# Designing an antibody Fv against arsenate reductase

Target, arsenate reductase from Neisseriales: MRVQYYHNPACSKSRQGLATLQARGIEVELVSYLQQPPSVEELDRLLQRLGMDDPRQLMRQQEAEFKELGLAEASLSRAHLLAAMVAHPRLIERPIVVCGEQALVARPSERLAPWLDALFGASAA

Starting Fv (heavy chain H:, light chain L:, each numbered sequentially): VH: EVQLVESGGGLVQPGGSLRLSCAASGYTISDYEMNWVRQAPGKGLEWVGMIFASVDATRYNQKFKDRFTISVDKSKNTLYLQMNSLRAEDTAVYYCARDDDDDYYDDSKYWGQGTLVTVSS VL: DIQMTQSPSSLSASVGDRVTITCRASKTIDIFLAWYQQKPGKAPKLLIYSSDRLASGVPSRFSGSGSGTDFTLTISSLQPEDFATYYCQQIGVEQFTFGQGTKVEIK

A model of the two together, with the target as the first chain:
Amino acid sequence: MRVQYYHNPACSKSRQGLATLQARGIEVELVSYLQQPPSVEELDRLLQRLGMDDPRQLMRQQEAEFKELGLAEASLSRAHLLAAMVAHPRLIERPIVVCGEQALVARPSERLAPWLDALFGASAA
Amino acid sequence: EVQLVESGGGLVQPGGSLRLSCAASGYTISDYEMNWVRQAPGKGLEWVGMIFASVDATRYNQKFKDRFTISVDKSKNTLYLQMNSLRAEDTAVYYCARDDDDDYYDDSKYWGQGTLVTVSS
Amino acid sequence: DIQMTQSPSSLSASVGDRVTITCRASKTIDIFLAWYQQKPGKAPKLLIYSSDRLASGVPSRFSGSGSGTDFTLTISSLQPEDFATYYCQQIGVEQFTFGQGTKVEIK
């Protein structure tokens, strides 16, 4: 069992999700998205896997950059919003677990266990 | 109002055991990461370990892994630190702390007042 | 283990002075550094997280900077209530280690 995990060590929810994956013996490929932001194409695919039509659904809207960059403006294009997340990766909500074509924002952390059960069955426990 | 109160500190002989408590109020302890941090007299801070009670996961400073155990009693909303095989160098004030998740600018950390453990022959 | 080294170990300054404290990590910790203030007999208080983000309720005279291995805490105009010991902590890699502390004394 292997997943990609978008991890921010400063975030307790991100640490909780990682601890859950490790406790289940799941092999984790850490994505250090703050240091190496995903490409626009990767973010676009990620939003599709998450079922998010508006890139703002994946943004931390309380970050200063969200207001400073005017990202709430309805007229902004999808391409503009994706580029903003690449340029300012602190905007990206975390943690994100990716397994194949499935993805989850594990907030609250309790969402993760049922999601893993659905993907890997009860034996994943 | 979030409040953390440690208790259970005291004088113990080398080789002894002691269990510290951290009673949480104003929130549900299993919803947050809880930490133990210690400070020897006149010295700096040292991370002891943490627990994520909602997912039954613990992490320890490797220095303490085989002697110290962190647990939570959800029904009492209380964090514990079980310390075994105590040594003189374990003499310290022990703090519990709730880690901030930094989401939506909820970036406060809450600390207890500390409880003193003295290990003396 | 990542060692965190603070400089200086102590300093004396006057009210109104600009104070700078540095923290160096033995390996890169990216931006995952926090600063704490501790007054005698009290629990530590978070000042800065993620290198440069001000914690809730912390006065704007406090600021942080740095990434990788070199980090700085600055107090732009020292106030009487800023007498304390200051600690950095890295949280990028387990074991979450603290620096040894910097004691700030007012002349």

All structures and outcomes here were computed, by comparing predicted interfaces, and none was measured.

## The heavy chain and the R15–Q16 helix

The first variant combined H:R59→K and H:Y105→L. The arginine had packed against the target's A19 and hydrogen-bonded to Q22 (unprefixed residues are the target's), while the tyrosine grazed Q62 and E63. Predicted affinity was about unchanged, and the starting Fv remained the working design. Lysine kept only the A19 contact and leucine made no steady one, so the Q22 bond seemed dispensable.

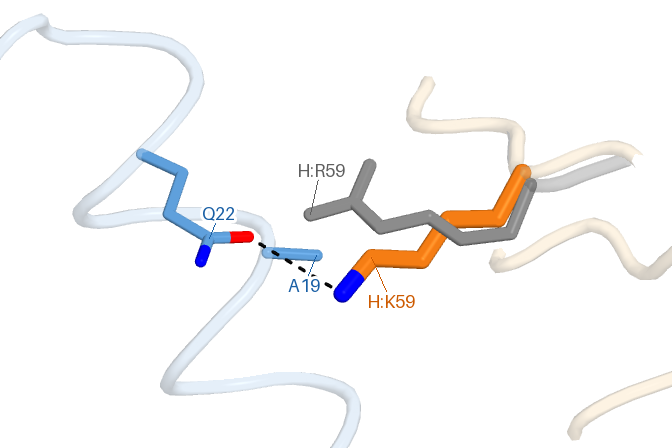
H:R59→K beside target A19 and Q22, with the old side chain gray, the new one orange and target residues blue. These views use one predicted model apiece and draw its polar contacts as dashes; the description keeps to bonds found in a majority of the models.

Next came H:F52→S, H:D99→S, H:Y105→M and L:D30→E. H:F52 had lain against R15, Q16 and A19, H:D99 formed a salt bridge with R15, and L:D30 hydrogen-bonded to Q35. This variant was predicted to bind better and became the working design. H:S52 packed on Q16 alone, H:S99 only brushed R15, H:M105 settled against Q62, and L:E30 touched Q35 without the hydrogen bond. A smaller residue may sit more easily against the helix, but no single mutation could be credited.

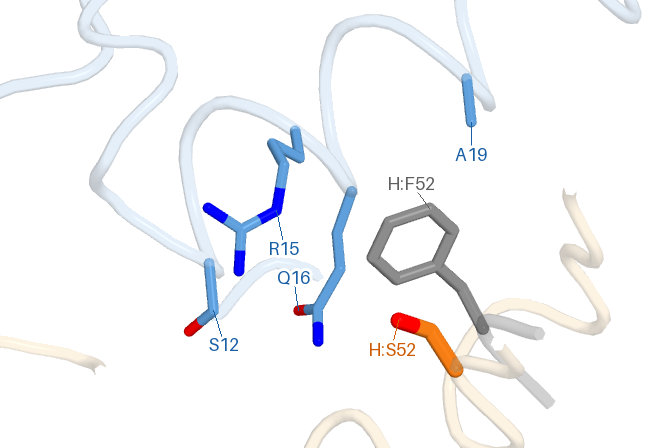
H:F52→S with target S12, R15, Q16 and A19.

## The light chain and the N8–A10 loop

H:A57→S changed a residue at the edge of A19, and L:I91→Y one that packed against A10. Predicted affinity decreased sharply. Both replacements kept the same partners, so the contacts did not explain the loss, though a tyrosine ring may be too bulky against this loop.

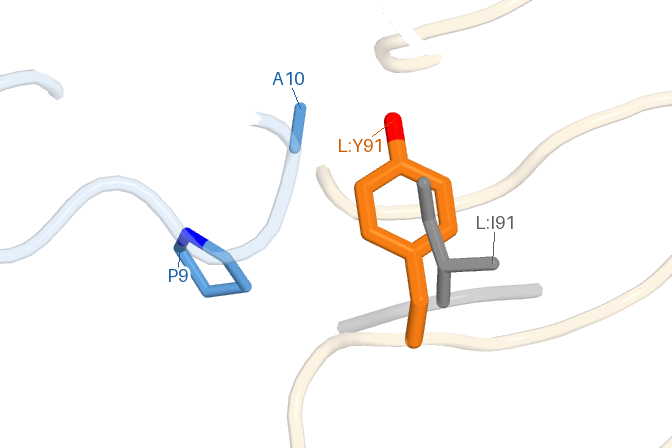
L:I91→Y with target P9 and A10.

Another variant carried H:S99→E, L:F32→Y, L:R53→Y and L:G92→W. L:F32 had covered N8, P9, A10 and L34, and L:R53 paired with E65 while lying against R90. H:S99 and L:G92 only skimmed R15 and P9, respectively. The combination ranked far worse. L:Y32 and L:W92 both packed on P9 alone, H:E99 formed no salt bridge, and L:Y53 lost E65. The bonds from L:S50 and L:D52 to R90 also vanished, suggesting that the added bulk had displaced the light chain.

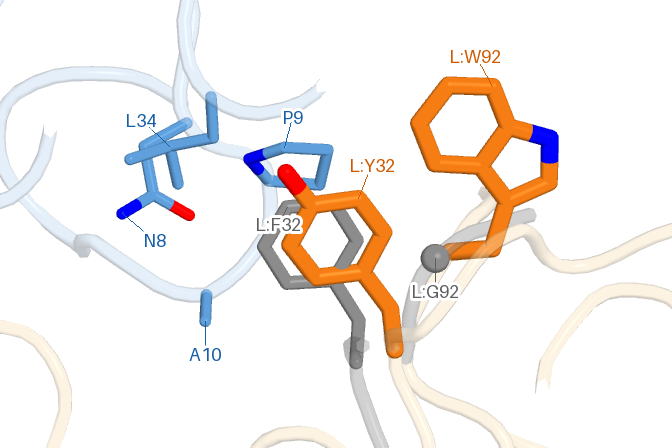
L:F32→Y and L:G92→W with target N8, P9, A10 and L34.

## The rim and center of the interface

H:D31→K reversed a charge that barely reached K13, and L:V93→G removed a side chain with no steady contact. The variant ranked about level with the working design and was not kept. The lysine merely brushed K13 and Q16, and the glycine made no steady contact, as might be expected of peripheral positions.

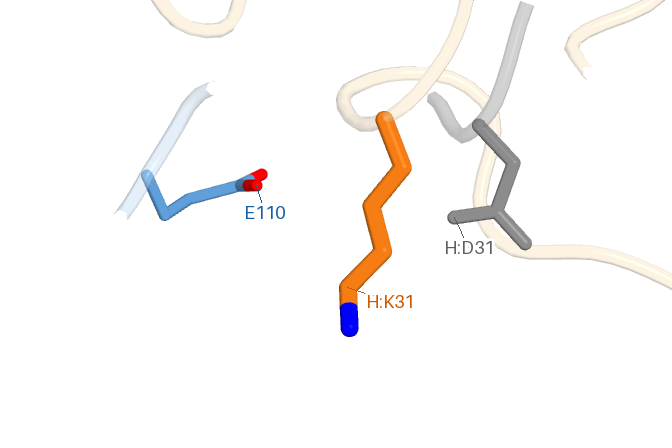
H:D31→K with target E110.

H:E33→Q, H:S52→R, L:I91→L and L:F96→Q were then made together. H:E33 had touched S12 and formed a salt bridge with R15, while the other three packed on Q16, A10 and R15, respectively. The result was predicted to bind far more weakly, and the model could not place it with confidence. No new contacts could be read, but removing an acid and adding an arginine near R15 would plausibly be repulsive.

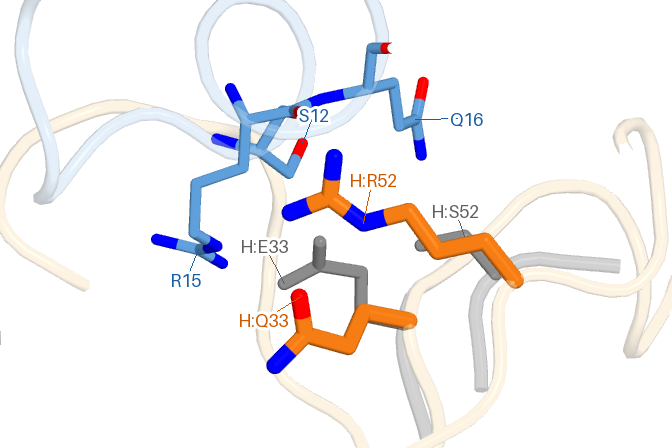
H:S52→R and H:E33→Q laid onto the earlier design's pose, with target S12, R15 and Q16.

The following variant paired H:D31→N, at the fringe near K13, with L:F32→G, which removed the ring covering N8–A10 and L34. Predicted affinity hardly moved, and the working design stood. The asparagine grazed Q16 and E110, and the glycine barely reached A10. New contacts from H:S52 to Q16 and L:I31 to R90 may have compensated, but the ring was evidently less essential than its packing implied.

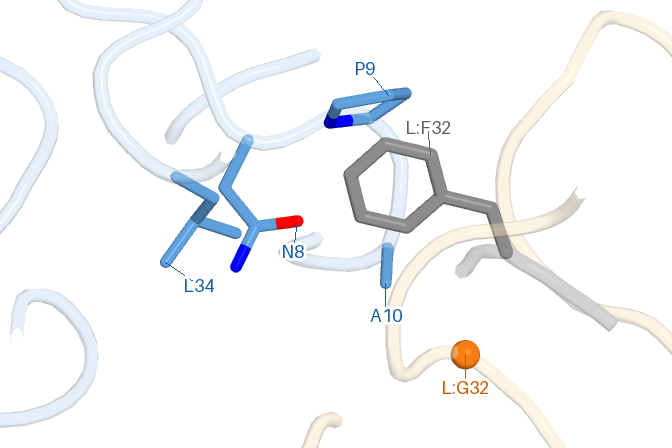
L:F32→G with target N8, P9, A10 and L34.

## CDR-H3 and the target's arginines

Four aspartates were replaced by H:D31→Y, H:D100→G, H:D102→S and L:D52→S. The first two had made only glancing contacts, but H:D102 had a salt bridge to R94 and a backbone hydrogen bond to R60, and L:D52 paired with R90. This set was expected to reduce affinity. The tyrosine and glycine remained marginal, neither serine kept its predecessor's bonds, and the L:S50–R90 and L:R53–E65 links broke too. Stripping negative charge from opposite an arginine-rich surface was the likely cost.

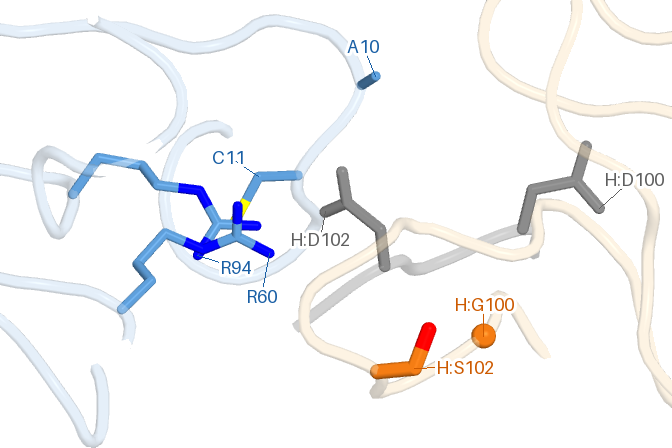
H:D102→S and H:D100→G with target A10, C11, R60 and R94.

H:M50→R, H:S99→Y, H:D103→Q and L:E30→L followed. The first two positions had lightly touched R15, H:D103 formed salt bridges with R60, R94 and R107, and L:E30 rested on Q35. Predicted affinity fell steeply. H:Q103 made none of those bridges, and H:R50 put a positive charge beside R15, either of which could have hurt. H:Y99 found no steady partner, while L:L30 still packed on Q35.

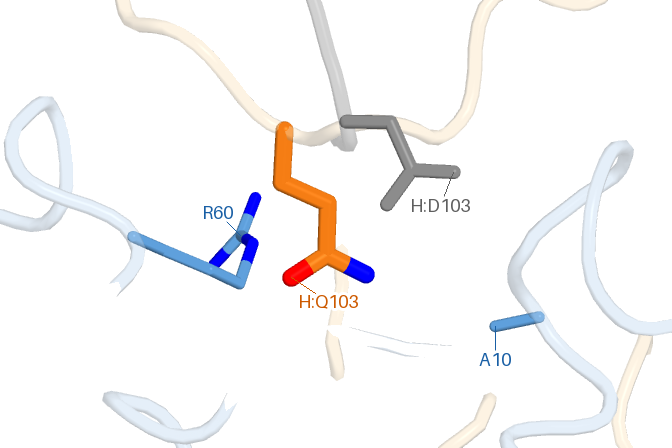
H:D103→Q with target A10 and R60, the old binder laid onto the new pose.

## CDR-H2 at Q16 and CDR-L2 at R90

The next mutations were H:S52→Q, H:S54→Y, H:M105→N and L:E30→N. H:S52 had packed on Q16, H:S54 skimmed Q16 and E110, H:M105 lay on Q62, and L:E30 on Q35. The variant was predicted to bind about as well and was set aside. H:Y54 took over the Q16 packing as H:Q52 loosened, and H:V55 shifted toward A19 and A23. H:N105 lost Q62 and L:N30 kept Q35. The gains and losses apparently balanced.

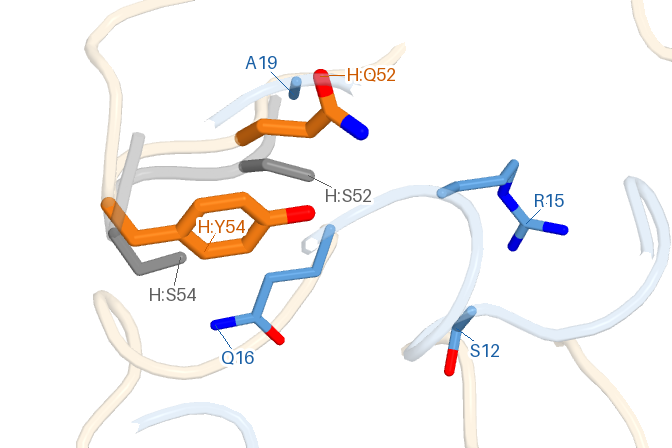
H:S54→Y and H:S52→Q with target S12, R15, Q16 and A19, the old binder laid onto the new pose.

L:S50→E altered a residue with a backbone hydrogen bond to R90, and L:F96→P removed a ring that packed on R15. Predicted affinity increased greatly, and this became the working design. The glutamate kept the backbone bond and added a salt bridge to R90 and a hydrogen bond to N8. Proline made no steady contact, but H:S52 gained a hydrogen bond to Q16, and H:D101 a backbone one to R107. An acid able to reach both R90 and N8 was the likeliest explanation, although the proline's share was never separated.

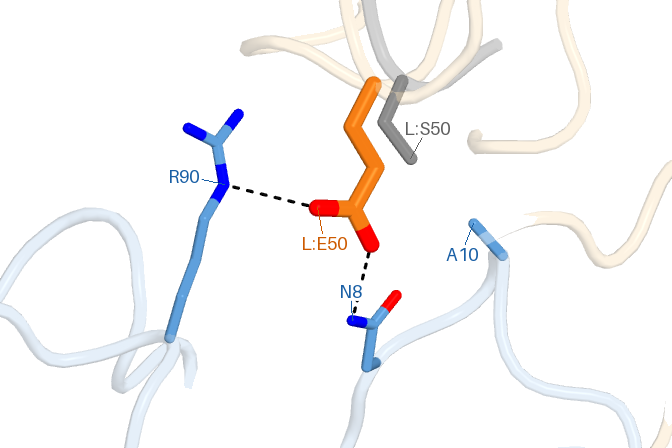
L:S50→E with target N8, A10 and R90.

On this background, H:D31→K was combined with H:S52→Y. The aspartate had sat near the like-charged E110, and the serine both packed on and hydrogen-bonded to Q16. The pair ranked worse. Lysine did not engage E110, tyrosine kept the packing without the Q16 bond, and the H:D101–R107 backbone bond disappeared. Since H:D31→K had appeared in a neutral variant earlier, tyrosine was the stronger suspect.

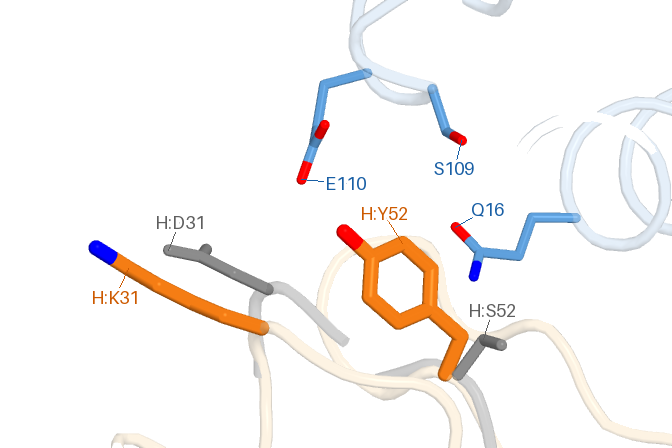
H:S52→Y and H:D31→K with target Q16, S109 and E110.

H:S52→Y was also tried with L:I91→Y, changing the residues that met Q16 and A10. This variant was predicted to bind much worse. H:Y52 hydrogen-bonded to E110 instead of Q16, L:Y91 spread onto P9, and the H:E33–S12 contact and H:D101–R107 backbone bond were lost. Both variants with L:Y91 had now fared very poorly, pointing to limited room beside A10.

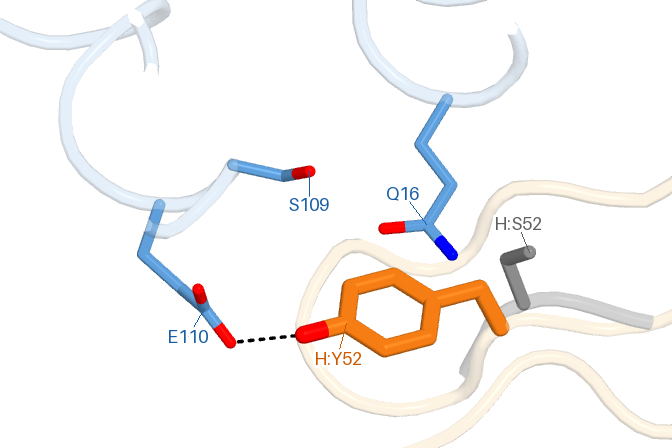
H:S52→Y with target Q16, S109 and E110.

## The K13–R107 patch and the neighboring helix

Another variant brought together H:D101→E, H:D103→E, L:R53→A and L:G92→D. H:D101 had bonded to K13 and R107, and L:R53 to E65. H:D103 by now only grazed R60 and R94, as L:G92 did P9. Predicted affinity decreased. H:E101 traded the K13 salt bridge for one with R107, H:E103 made no steady contact, L:A53 lost E65, and L:D92 packed on P9. Acid length may matter here, though the missing E65 bridge could equally account for the drop.

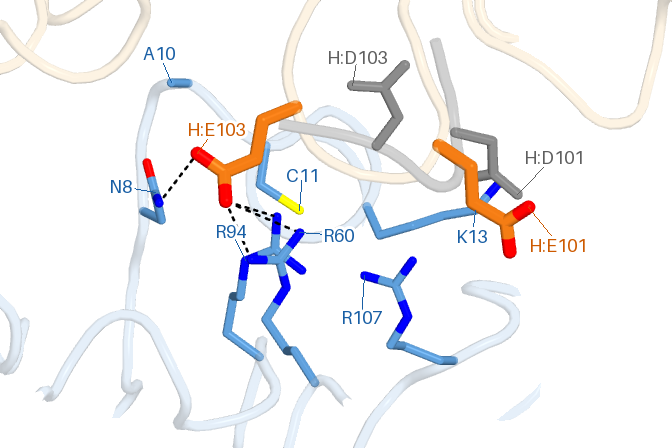
H:D101→E and H:D103→E with target N8, A10, C11, K13, R60, R94 and R107.

H:S52→Y was next paired with H:S99→D, replacing the serine bonded to Q16 and the one skimming S12 and R15. The variant was predicted to bind more weakly. H:D99 restored the original R15 salt bridge, while H:Y52 again swapped the Q16 hydrogen bond for one to E110. Tyrosine at this position had ranked worse with three different partners, which implicated it in the losses.

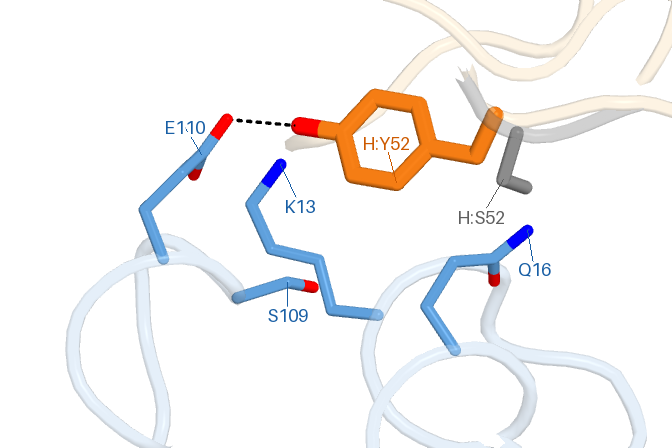
H:S52→Y with target K13, Q16, S109 and E110.

H:S52→T came with H:D100→G, H:Y104→E and L:I31→L. Besides the serine on Q16, these changed a tyrosine packed on Q62 and residues lightly touching S12 (H:D100) and L34 and R90 (L:I31). The set was expected to reduce affinity. Threonine lost the Q16 hydrogen bond, H:E104 left Q62, and H:D101 lost its bonds to K13 and R107, although L:L31 packed on L34. Glycine may have loosened CDR-H3, but the causes could not be separated.

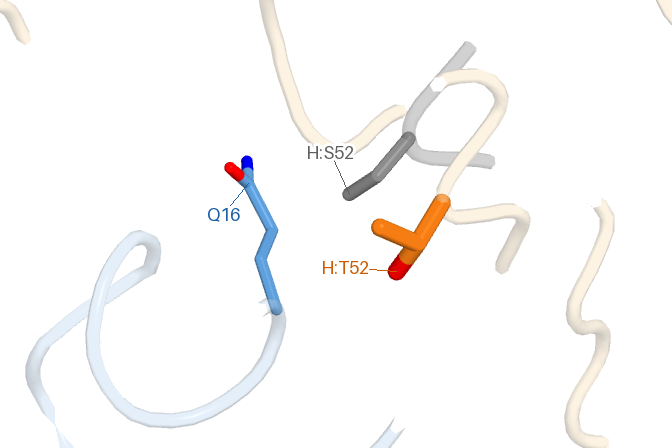
H:S52→T with target Q16.

## What the target wants from a binder

The best design carried H:F52→S, H:D99→S, H:Y105→M, L:D30→E, L:S50→E and L:F96→P. It had a confidently modelled interface and was predicted to bind far more tightly than the starting Fv.

Final sequence: VH: EVQLVESGGGLVQPGGSLRLSCAASGYTISDYEMNWVRQAPGKGLEWVGMISASVDATRYNQKFKDRFTISVDKSKNTLYLQMNSLRAEDTAVYYCARSDDDDYMDDSKYWGQGTLVTVSS VL: DIQMTQSPSSLSASVGDRVTITCRASKTIEIFLAWYQQKPGKAPKLLIYESDRLASGVPSRFSGSGSGTDFTLTISSLQPEDFATYYCQQIGVEQPTFGQGTKVEIK

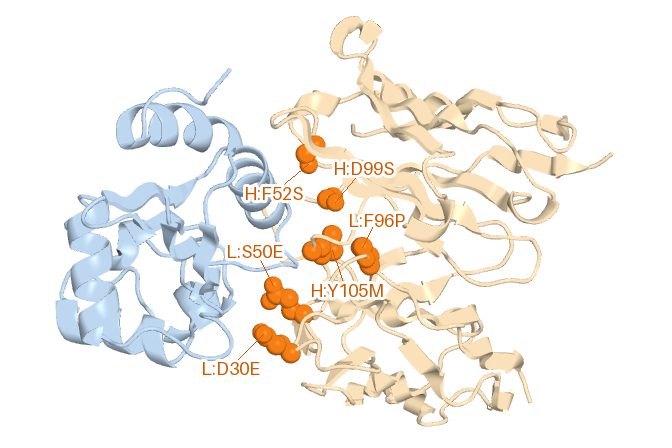
The whole final complex, with the target pale blue, the binder pale orange and side chains that differ from the start as orange spheres.

The predictions favor acids placed opposite the target's basic residues: L:E50 and L:D52 at R90, H:E33 at R15, H:D101 at K13 and H:D102 at R107. L:R53 supplies the reverse pairing with E65. They also favor a small hydrogen-bonding serine at H:52 against Q16, isoleucine at L:91 against A10, and probably tyrosine at H:104 on Q62. Positions H:31, H:59, H:105 and L:30 appear more forgiving, and even the ring at L:32 could be removed in one variant.

Most of this evidence comes from combined mutations, but the predictions argue against tyrosine at H:52 or L:91, added bulk around P9, positive charge near R15, and removing the CDR-H3 aspartates that face the target's arginines.